The target is a propanediol utilization protein from Myxococcia, possibly a single domain of it, and the binder is a 123-residue nanobody.

Target sequence: MLNDPHPFPAIGLLELASIARGISTCDAMVKKASIRLIRAGTTHPGKYTILFRGGVGEVNESMRAGLAAASDALIDSIVLANPHAQLEAVLEAERPTMQGALGIIESYSLAGLIRAADAALKATEIMANKIRLGDDIGGKGYFVFSGELHDVQVAMDAAVEHLGPGLLAGREIVANPHEDVFTAV

Starting nanobody: QVQLVESGGGLVQAGGSLRLSCAASESTSGILLVGWFRQAPGPEREFVATIFIRSGWTYYRNSVKGRFTISRDNAKNTVYLQMNNMKPEDTAVYYCAAGAGKPEDPGGEKFYWGQGTQVTVSS

Predicted starting complex, target first:
């Protein structure tokens, strides 16, 4: 089933180094185009994160306004016009059922993490279990996924490739995780 | 196309300091970040530090945190790595790398590598 029932297919994220600039940037973005904020607020240790969705045109227009307003406070940003459906789902809520091998990837930028997660999900059949954007983990993000070991390996390679050399903070594959490990992710 | 040239490598005694430079051939507009990496004898390049060009936001490998400082001078299109309190395990060829791309084009990322500069820390 590949039909997209949601009227807002695109997502975007801006990641800023200033709280005050982040708030004014968010204001500029919601005034520019009709978007829905998924998350707009502080991210420890001093980032401001704006995660949003909407139609492709609206997301692109709002992102353009956001990039201009962010100016020298911009850390990183991304637009995904057609994100994998599991990425959209896991951004809203964790999926606690994990089976098979686990993959965990960490990124220094939240935008990079979203790019890597989308690439992983599109590369092979895995389950997106959890995505954590910045809180209490030094401004990094991490993405947890699970599936058959070979699929997890392929997904990890795709994620690392799309993340790029300057953003990879860590990666691990747990081939045969102990049941208790699932409570630690 | 952006070309990166590292300089400032050399021989230093343990406890000493060196400053590496990574000069871009042209304006850094369109460059998202610059990172420093190092390769000791062995197969892998190791992340050292990264700086996001517009904001100046930085990350460091834990083993160099507090000893190394990455910085940028956008007017000179140059990124620096100040290395203090150097140790023999810091001996490596140091490379800078720049990541470029547009936020609307996630498959269009480009990464550019310098040629490397040797750093040797004698005990």
């Amino acid at each position: 089933m590949l039909n997209d029932p949601h009227p807002f297919p695109a997502i975007g994220l801006l990641e800023l180094a200033s709280i005050a600039r982040g708030i004014s940037t968010c204001d500029a973005m919601v005034k520019k185009a009709s978007i829905r904020l998924i998350r707009a607020g502080t991210t420890h240790p001093g980032k401001y994160t704006i995660l949003f969705r909407g139609g492709v045109g609206e997301v692109n227009e709002s992102m353009r306004a956001g990039l201009a307003a962010a100016s020298d406070a911009l850390i990183d940003s991304i637009v995904l016009a057609n994100p994998h459906a599991q990425l959209e789902a896991v951004l809203e809520a964790e999926r606690p059922t994990m089976q098979g091998a686990l993959g965990i990837i960490e990124s220094y930028s939240l935008a990079g993490l979203i790019r890597a997660a989308d690439a992983a999900l599109k590369a092979t059949e895995i389950m997106a279990n959890k995505i954590r954007l910045g809180d209490d983990i030094g401004g990094k993000g991490y993405f947890v996924f699970s599936g058959e070991l070979h699929d997890v390996q392929v997904a990890m390679d795709a994620a690392v490739e799309h993340l790029g050399p300057g953003l990879l903070a860590g990666r691990e594959i747990v081939a045969n995780p102990h049941e208790d490990v699932f409570t630690a992710v | 196309q952006v070309q990166l040239v590292e300089s400032g490598g050399g021989l230093v005694q343990a406890g000493g300091s060196l400053r590496l430079s990574c000069a871009a051939s042209e304006s850094t507009s369109g460059i998202l970040l610059v990172g420093w990496f190092r390769q000791a004898p062995g197969p892998e390049r190791e992340f050292v530090a990264t700086i996001f060009i517009r904001s100046g936001w930085t990350y460091y490998r834990n083993s160099v945190k507090g000893r190394f400082t990455i910085s940028r001078d956008n007017a000179k299109n140059t990124v620096y790595l100040q290395m203090n309190n150097m140790k023999p395990e810091d001996t490596a060829v140091y490379y800078c790398a720049a990541g470029a791309g547009k936020p609307e084009d996630p498959g269009g990322e480009k990464f550019y590598w310098g040629q490397g500069t040797q750093v040797t820390v004698s005990s």

The site is built largely from target loops: Pro45 and its neighbours, Ser71 to Leu74 leading into the Ile75 strand, Tyr108 and Ser109, Gly138 and Gly139, and Gly164 to Leu167. Helices contribute Arg115, His162 and Leu163. Numbering runs sequentially along each chain and follows no antibody scheme.

At the start, the binder's CDR2 covers the region around target Ile75 and Tyr108, CDR3 reaches the Ile78 region and Arg115, and framework Phe37 and Trp113 rest on target Pro165. All structures here are computed, and the effect of each mutation is inferred from the predicted interface, with nothing measured. Mutations are always in the binder, and each variant is compared with the baseline, the best design so far.

Carrying Gly99 to Asn and Pro106 to Asp, both in CDR3, the binder is predicted to grip the target far more strongly than the starting design. Gly99 has no lasting contact, whereas the Asn hydrogen-bonds to the backbone of target Leu163 and Pro165. Position 106 goes the other way: Pro lies against target Ile78, Leu80 and Arg115, and Asp finds no regular partner. The new backbone bonds are a plausible source of the gain, but neither mutation is tested alone. Both are carried into the new baseline.

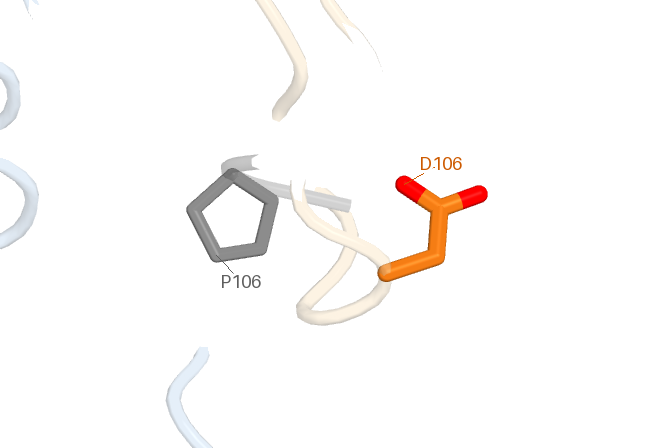
Pro106 to Asp, with the old binder laid onto the new pose and no target residue near enough to draw; close-ups show old side chains in gray, new ones in orange and target residues in blue. Dashes in these pictures mark polar contacts in a single prediction; only those that persist from model to model count as bonds in the text.

Tyr59 to Phe, in CDR2, is expected to weaken the complex greatly. The Tyr hydrogen-bonds to target Lys47 and to the backbone of Tyr108, Gly138 and Gly139. Phe still leans on Tyr108 but makes none of those bonds. Since the two side chains differ only by a hydroxyl, that group appears to anchor this part of the interface.

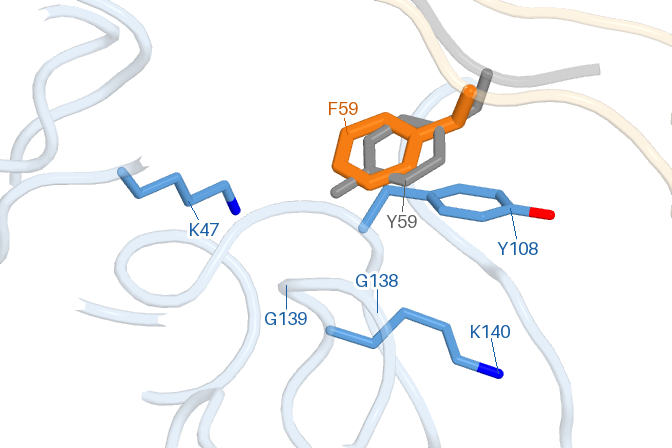
Tyr59 to Phe, with target Lys47, Tyr108 and Gly138 to Lys140.

With Trp57 to His, also in CDR2, predicted affinity is badly compromised. The indole spreads across target Ala17, Pro45, Gly46, Lys47 and Ile75, and with His the binder can no longer be placed reliably. A smaller, more polar ring probably cannot cover such a broad, mostly nonpolar patch.

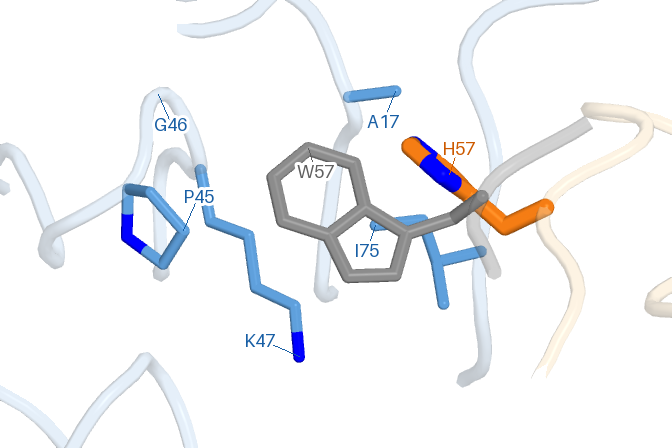
Trp57 to His, with target Ala17, Pro45, Gly46, Lys47 and Ile75.

Carrying Ser55 to Lys in CDR2, the binder forms a far weaker predicted interaction than the baseline. Ser sits against target Ile75, while the Lys variant has no trustworthy bound arrangement. A long, charged side chain may be hard to accommodate so close to the target's surface.

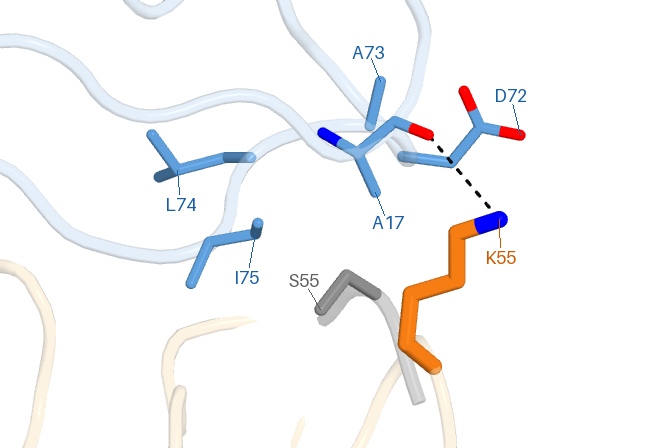
Ser55 to Lys, with target Ala17 and Asp72 to Ile75.

Lys102 to Trp, in CDR3, is expected to strengthen the complex. Lys has no persistent partner, but Trp lies against target Arg115 and His162, and binder Thr50 recovers a hydrogen bond to the Gly166 backbone. An aromatic face suits the flat groups of Arg and His, and the swap also removes a positive charge near Arg115, so either could contribute. This variant becomes the baseline.

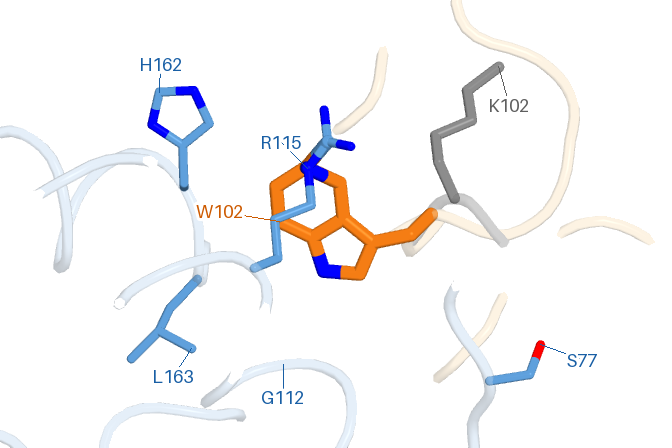
Lys102 to Trp, with target Ser77, Gly112, Arg115, His162 and Leu163.

For Leu33 to Ser, in CDR1, predicted affinity falls sharply. Leu covers target Gly166 and Leu167, whereas Ser only grazes Leu167. Binder Phe37 and Phe47 pick up contact with Gly166, but Asn99 loses its bond to target Leu163. The short polar side chain seems to leave this loop poorly supported.

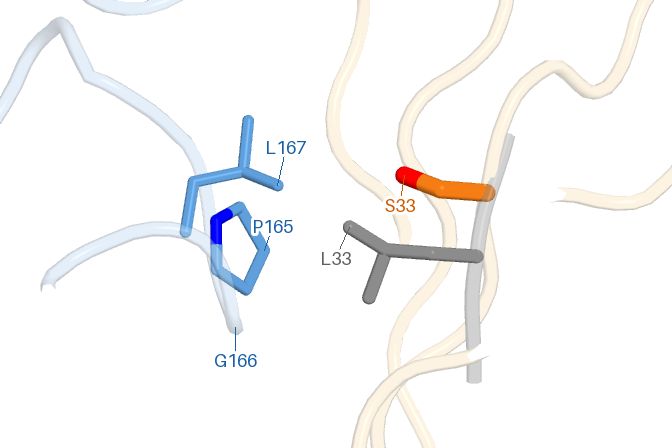
Leu33 to Ser, with target Pro165, Gly166 and Leu167.

Carrying Trp102 to Ser, the binder has a weaker predicted interaction than the baseline. The packing on target Arg115 and His162 disappears, as does the bond from binder Asn99 to target Pro165. Binder Glu109 forms a salt bridge with Arg115, but the variant still falls short. Ser is uncharged too, which suggests that Trp offers more than the removal of the Lys charge.

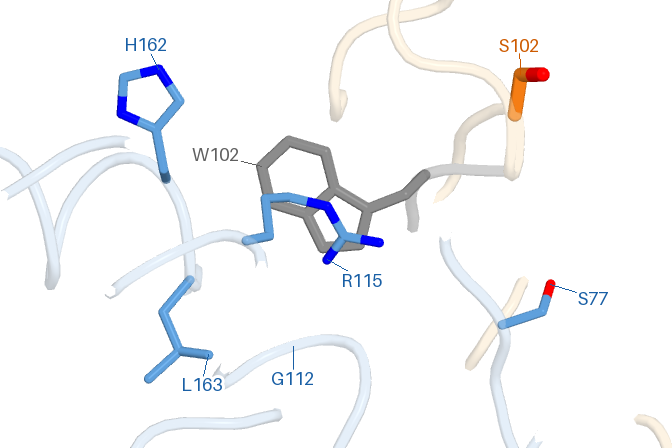
Trp102 to Ser, with target Ser77, Gly112, Arg115, His162 and Leu163.

Trp102 to Tyr is expected to leave the complex about as strong as it was. Tyr keeps the contact with target Arg115 and gives up His162, settling instead against Asp76, Ile78, Gly112 and Leu167, with hydrogen bonds to Asp76 and the Gly112 backbone. Either aromatic ring appears to serve here, and the extra contacts bring no clear advantage. The baseline keeps Trp.

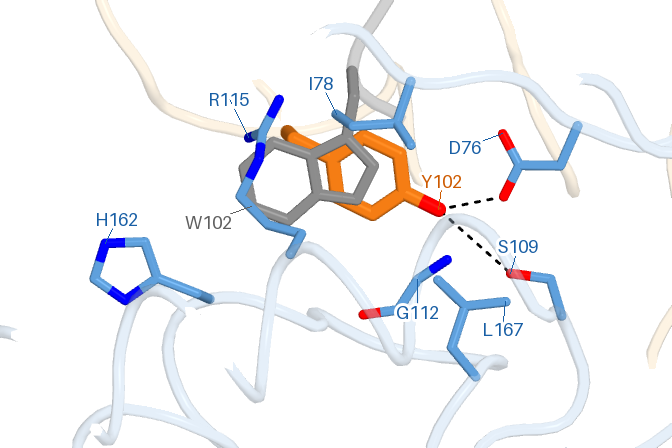
Trp102 to Tyr, with target Asp76, Ile78, Ser109, Gly112, Arg115, His162 and Leu167.

With Leu33 to Val, predicted affinity is much reduced. Val still touches target Leu167 but not Gly166, and binder Asn99 loses its bond to target Pro165. Taken with the Ser result, this suggests that being hydrophobic is not enough, and that the position needs the reach of Leu.

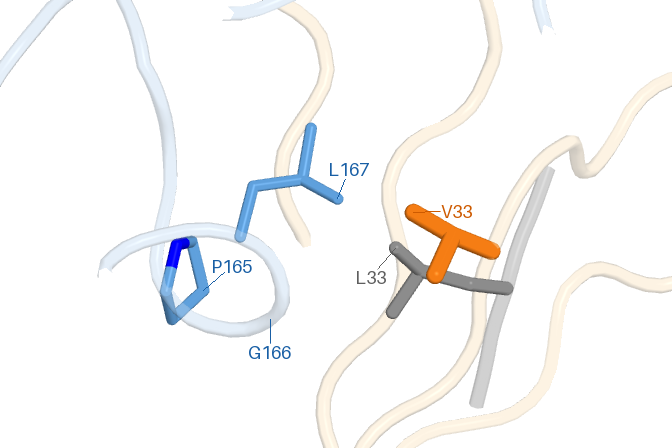
Leu33 to Val, with target Pro165, Gly166 and Leu167.

Carrying Ser55 to Arg, the binder is predicted to hold the target far more weakly. The small Ser fits beside target Ile75, but with Arg, as with Lys, the prediction settles on no dependable placement. Both side chains are long and positive, so size and charge cannot be separated as causes.

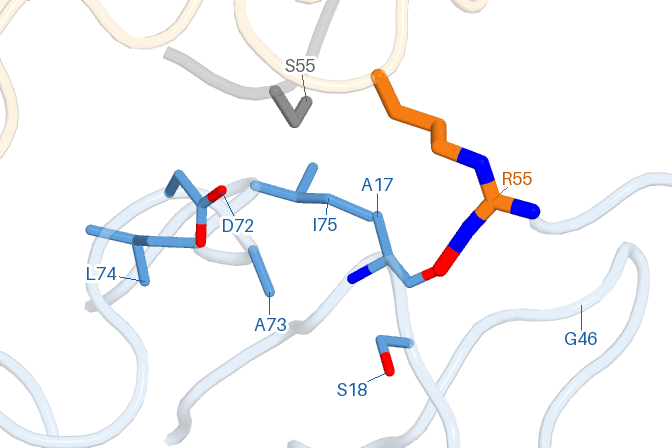
Ser55 to Arg, with target Ala17, Ser18, Gly46 and Asp72 to Ile75.

Ser55 to Asp together with Trp57 to Glu is expected to weaken the complex severely. The pair puts carboxylates where Ser meets target Ile75 and the indole covers the patch from Ala17 to Pro45 and Lys47, and no credible complex emerges. Burying those charges would be costly, but losing Trp57 could be enough by itself, so this says little about Asp at 55.

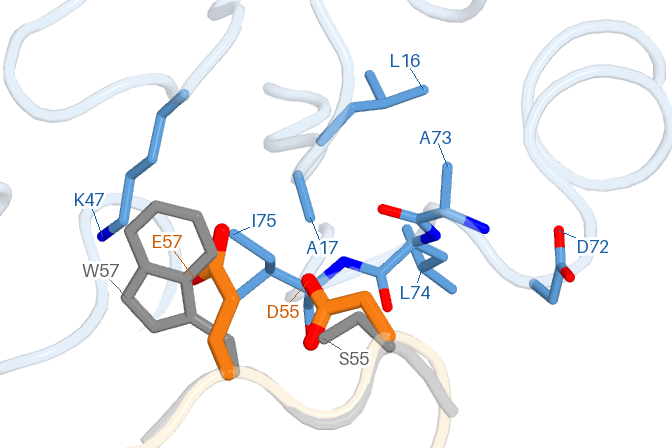
Trp57 to Glu and Ser55 to Asp, laid onto the earlier design's pose, with target Leu16, Ala17, Lys47 and Asp72 to Ile75.

For Leu32 to Glu in CDR1 with Phe52 to Leu in CDR2, predicted affinity drops steeply. In the baseline, Leu32 rests on target Asp76, and Phe52 on Ile75, Ser109 and Leu167. The variant's position on the target is uncertain. Glu might be repelled by Asp76, and Leu might underfill the space of the ring, but the pair cannot tell us which matters.

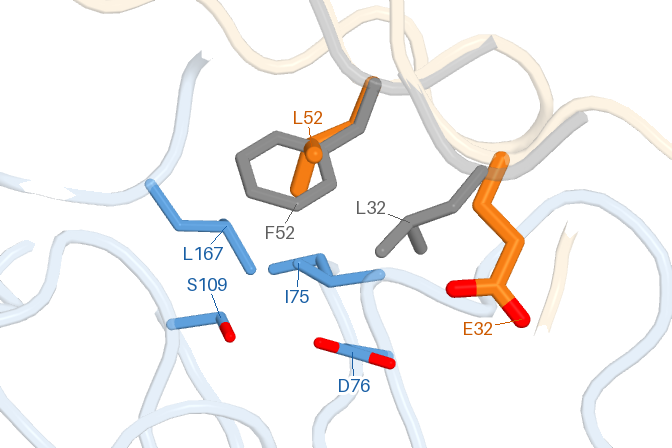
Phe52 to Leu and Leu32 to Glu, laid onto the earlier design's pose, with target Ile75, Asp76, Ser109 and Leu167.

Carrying Asn99 to Glu and Trp102 to Ile, the binder forms a much weaker predicted interaction. Asn99 bonds to the target backbone at Leu163 and Pro165, and Trp102 meets Arg115 and His162; with both replaced, no binding mode is well supported. Glu lacks the amide's ability to donate hydrogen bonds to backbone carbonyls, and Ile has no aromatic face, so both may contribute.

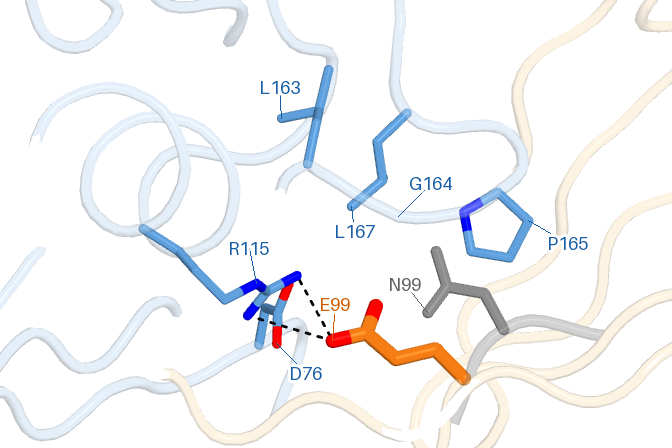
Asn99 to Glu, with target Asp76, Arg115, Leu163, Gly164, Pro165 and Leu167.

Phe111 to Trp, in CDR3, is expected to weaken the complex a great deal. Phe lies on target Gly164 and Pro165, while Trp moves along to Pro165 and Gly166, and the whole binder shifts. Binder Leu33 loses target Gly166, Trp57 loses Gly46, and Tyr59 loses its bond to Gly138. The larger ring appears to push the rest of the interface out of register.

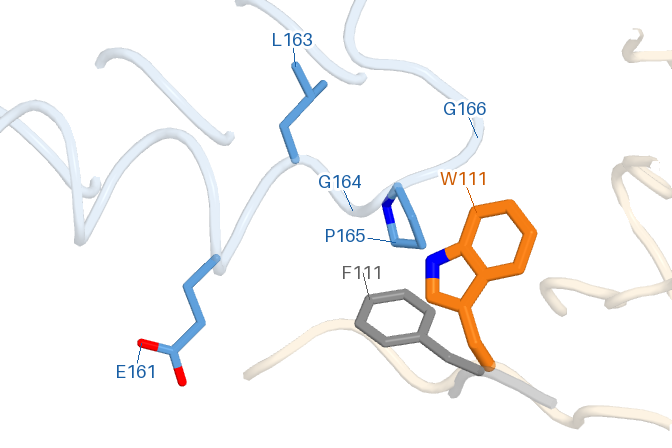
Phe111 to Trp, with target Glu161 and Leu163 to Gly166.

With Phe52 to Leu alone, predicted affinity is heavily compromised. Without the ring that spans target Ile75, Ser109 and Leu167, the binder again has no convincing placement. This mutation is sufficient to account for the earlier result with Leu32 to Glu, which leaves the effect of Glu32 unknown.

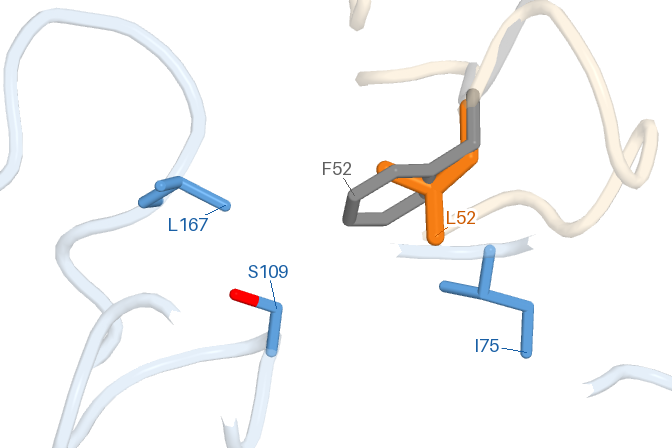
Phe52 to Leu, laid onto the earlier design's pose, with target Ile75, Ser109 and Leu167.

Carrying Ala97 to Ile, at the base of CDR3, the binder has a weaker predicted interaction than the baseline. Both side chains touch target Pro165, so the added bulk finds no new partner, and binder Asn99 loses its bond to target Leu163. Mild crowding of the loop is a possible cause, though the contacts do not settle it.

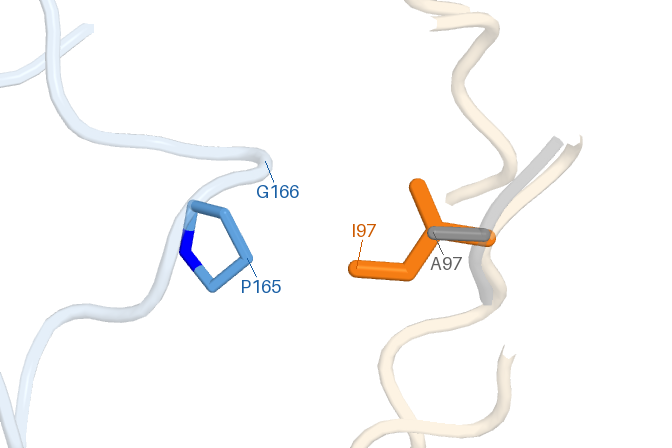
Ala97 to Ile, with target Pro165 and Gly166.

Phe52 to Val is expected to make the complex far weaker. Val keeps target Ile75 but reaches neither Ser109 nor Leu167, and binder Tyr59 loses its bonds to target Lys47 and Gly138. Together with the Leu result, this suggests that a smaller aliphatic side chain cannot bridge these separate target segments as the ring does.

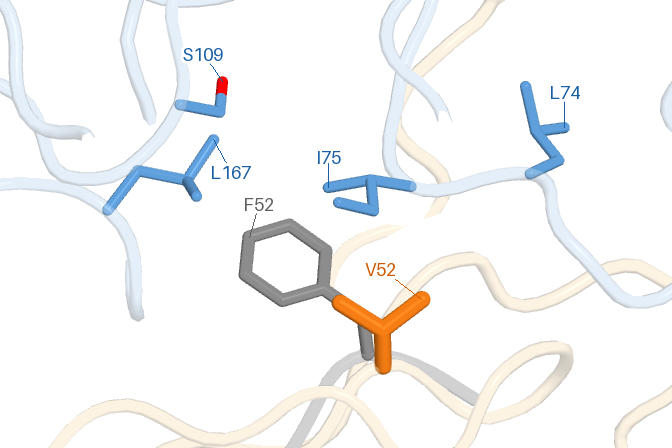
Phe52 to Val, with target Leu74, Ile75, Ser109 and Leu167.

For Tyr59 to Lys with Trp102 to Gln, predicted affinity is far lower. Lys keeps the packing on target Tyr108 and a bond to the Gly138 backbone, but loses the hydrogen bonds to Lys47, Tyr108 and Gly139, and brings its own positive charge near Lys47. Gln makes no lasting contact in place of the Trp packing on Arg115 and His162, and binder Asn99 lets go of the target backbone. Single mutations have proved costly at both positions, so the loss may well be shared.

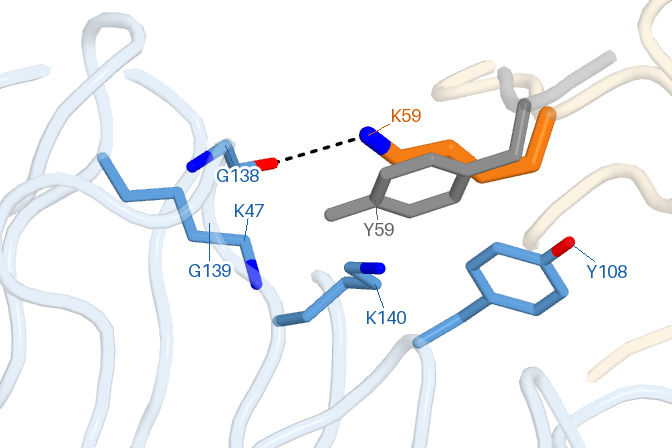
Tyr59 to Lys, with target Lys47, Tyr108 and Gly138 to Lys140.

The best design overall carries Gly99 to Asn, Lys102 to Trp and Pro106 to Asp, all in CDR3. Its interface is modelled with confidence, and it is predicted to bind far better than the starting nanobody.

Final sequence: QVQLVESGGGLVQAGGSLRLSCAASESTSGILLVGWFRQAPGPEREFVATIFIRSGWTYYRNSVKGRFTISRDNAKNTVYLQMNNMKPEDTAVYYCAANAGWPEDDGGEKFYWGQGTQVTVSS

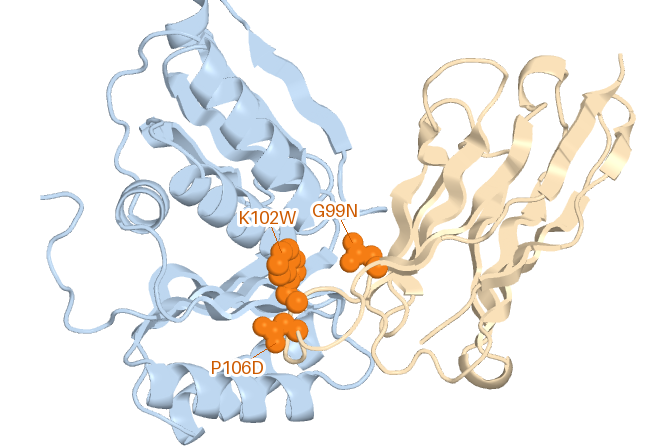
The whole final complex, with the target in pale blue, the binder in pale orange and the side chains that differ from the start as orange spheres.

The predictions favor a binder that keeps its CDR2 aromatics: Phe52 bridging target Ile75, Ser109 and Leu167, Trp57 covering the patch around Pro45, and Tyr59 with its hydroxyl among Lys47 and the nearby backbone. Beside them, binder position 55 does better with the small Ser than with Lys or Arg.

Along the target's Gly164 to Leu167 loop, they favor a close fit, with Leu at binder position 33, Ala at 97 and Phe at 111, alongside the untested framework contacts of Phe37 and Trp113. Asn99 bonds to the backbone here, although its benefit is seen only together with Asp106. Near target Arg115, position 102 is best served by an aromatic ring, Trp or Tyr.

The changes to avoid, on these predictions, are shrinking binder positions 33, 52 or 57, enlarging 97 or 111, removing the hydroxyl at 59, and putting a long basic side chain at 55.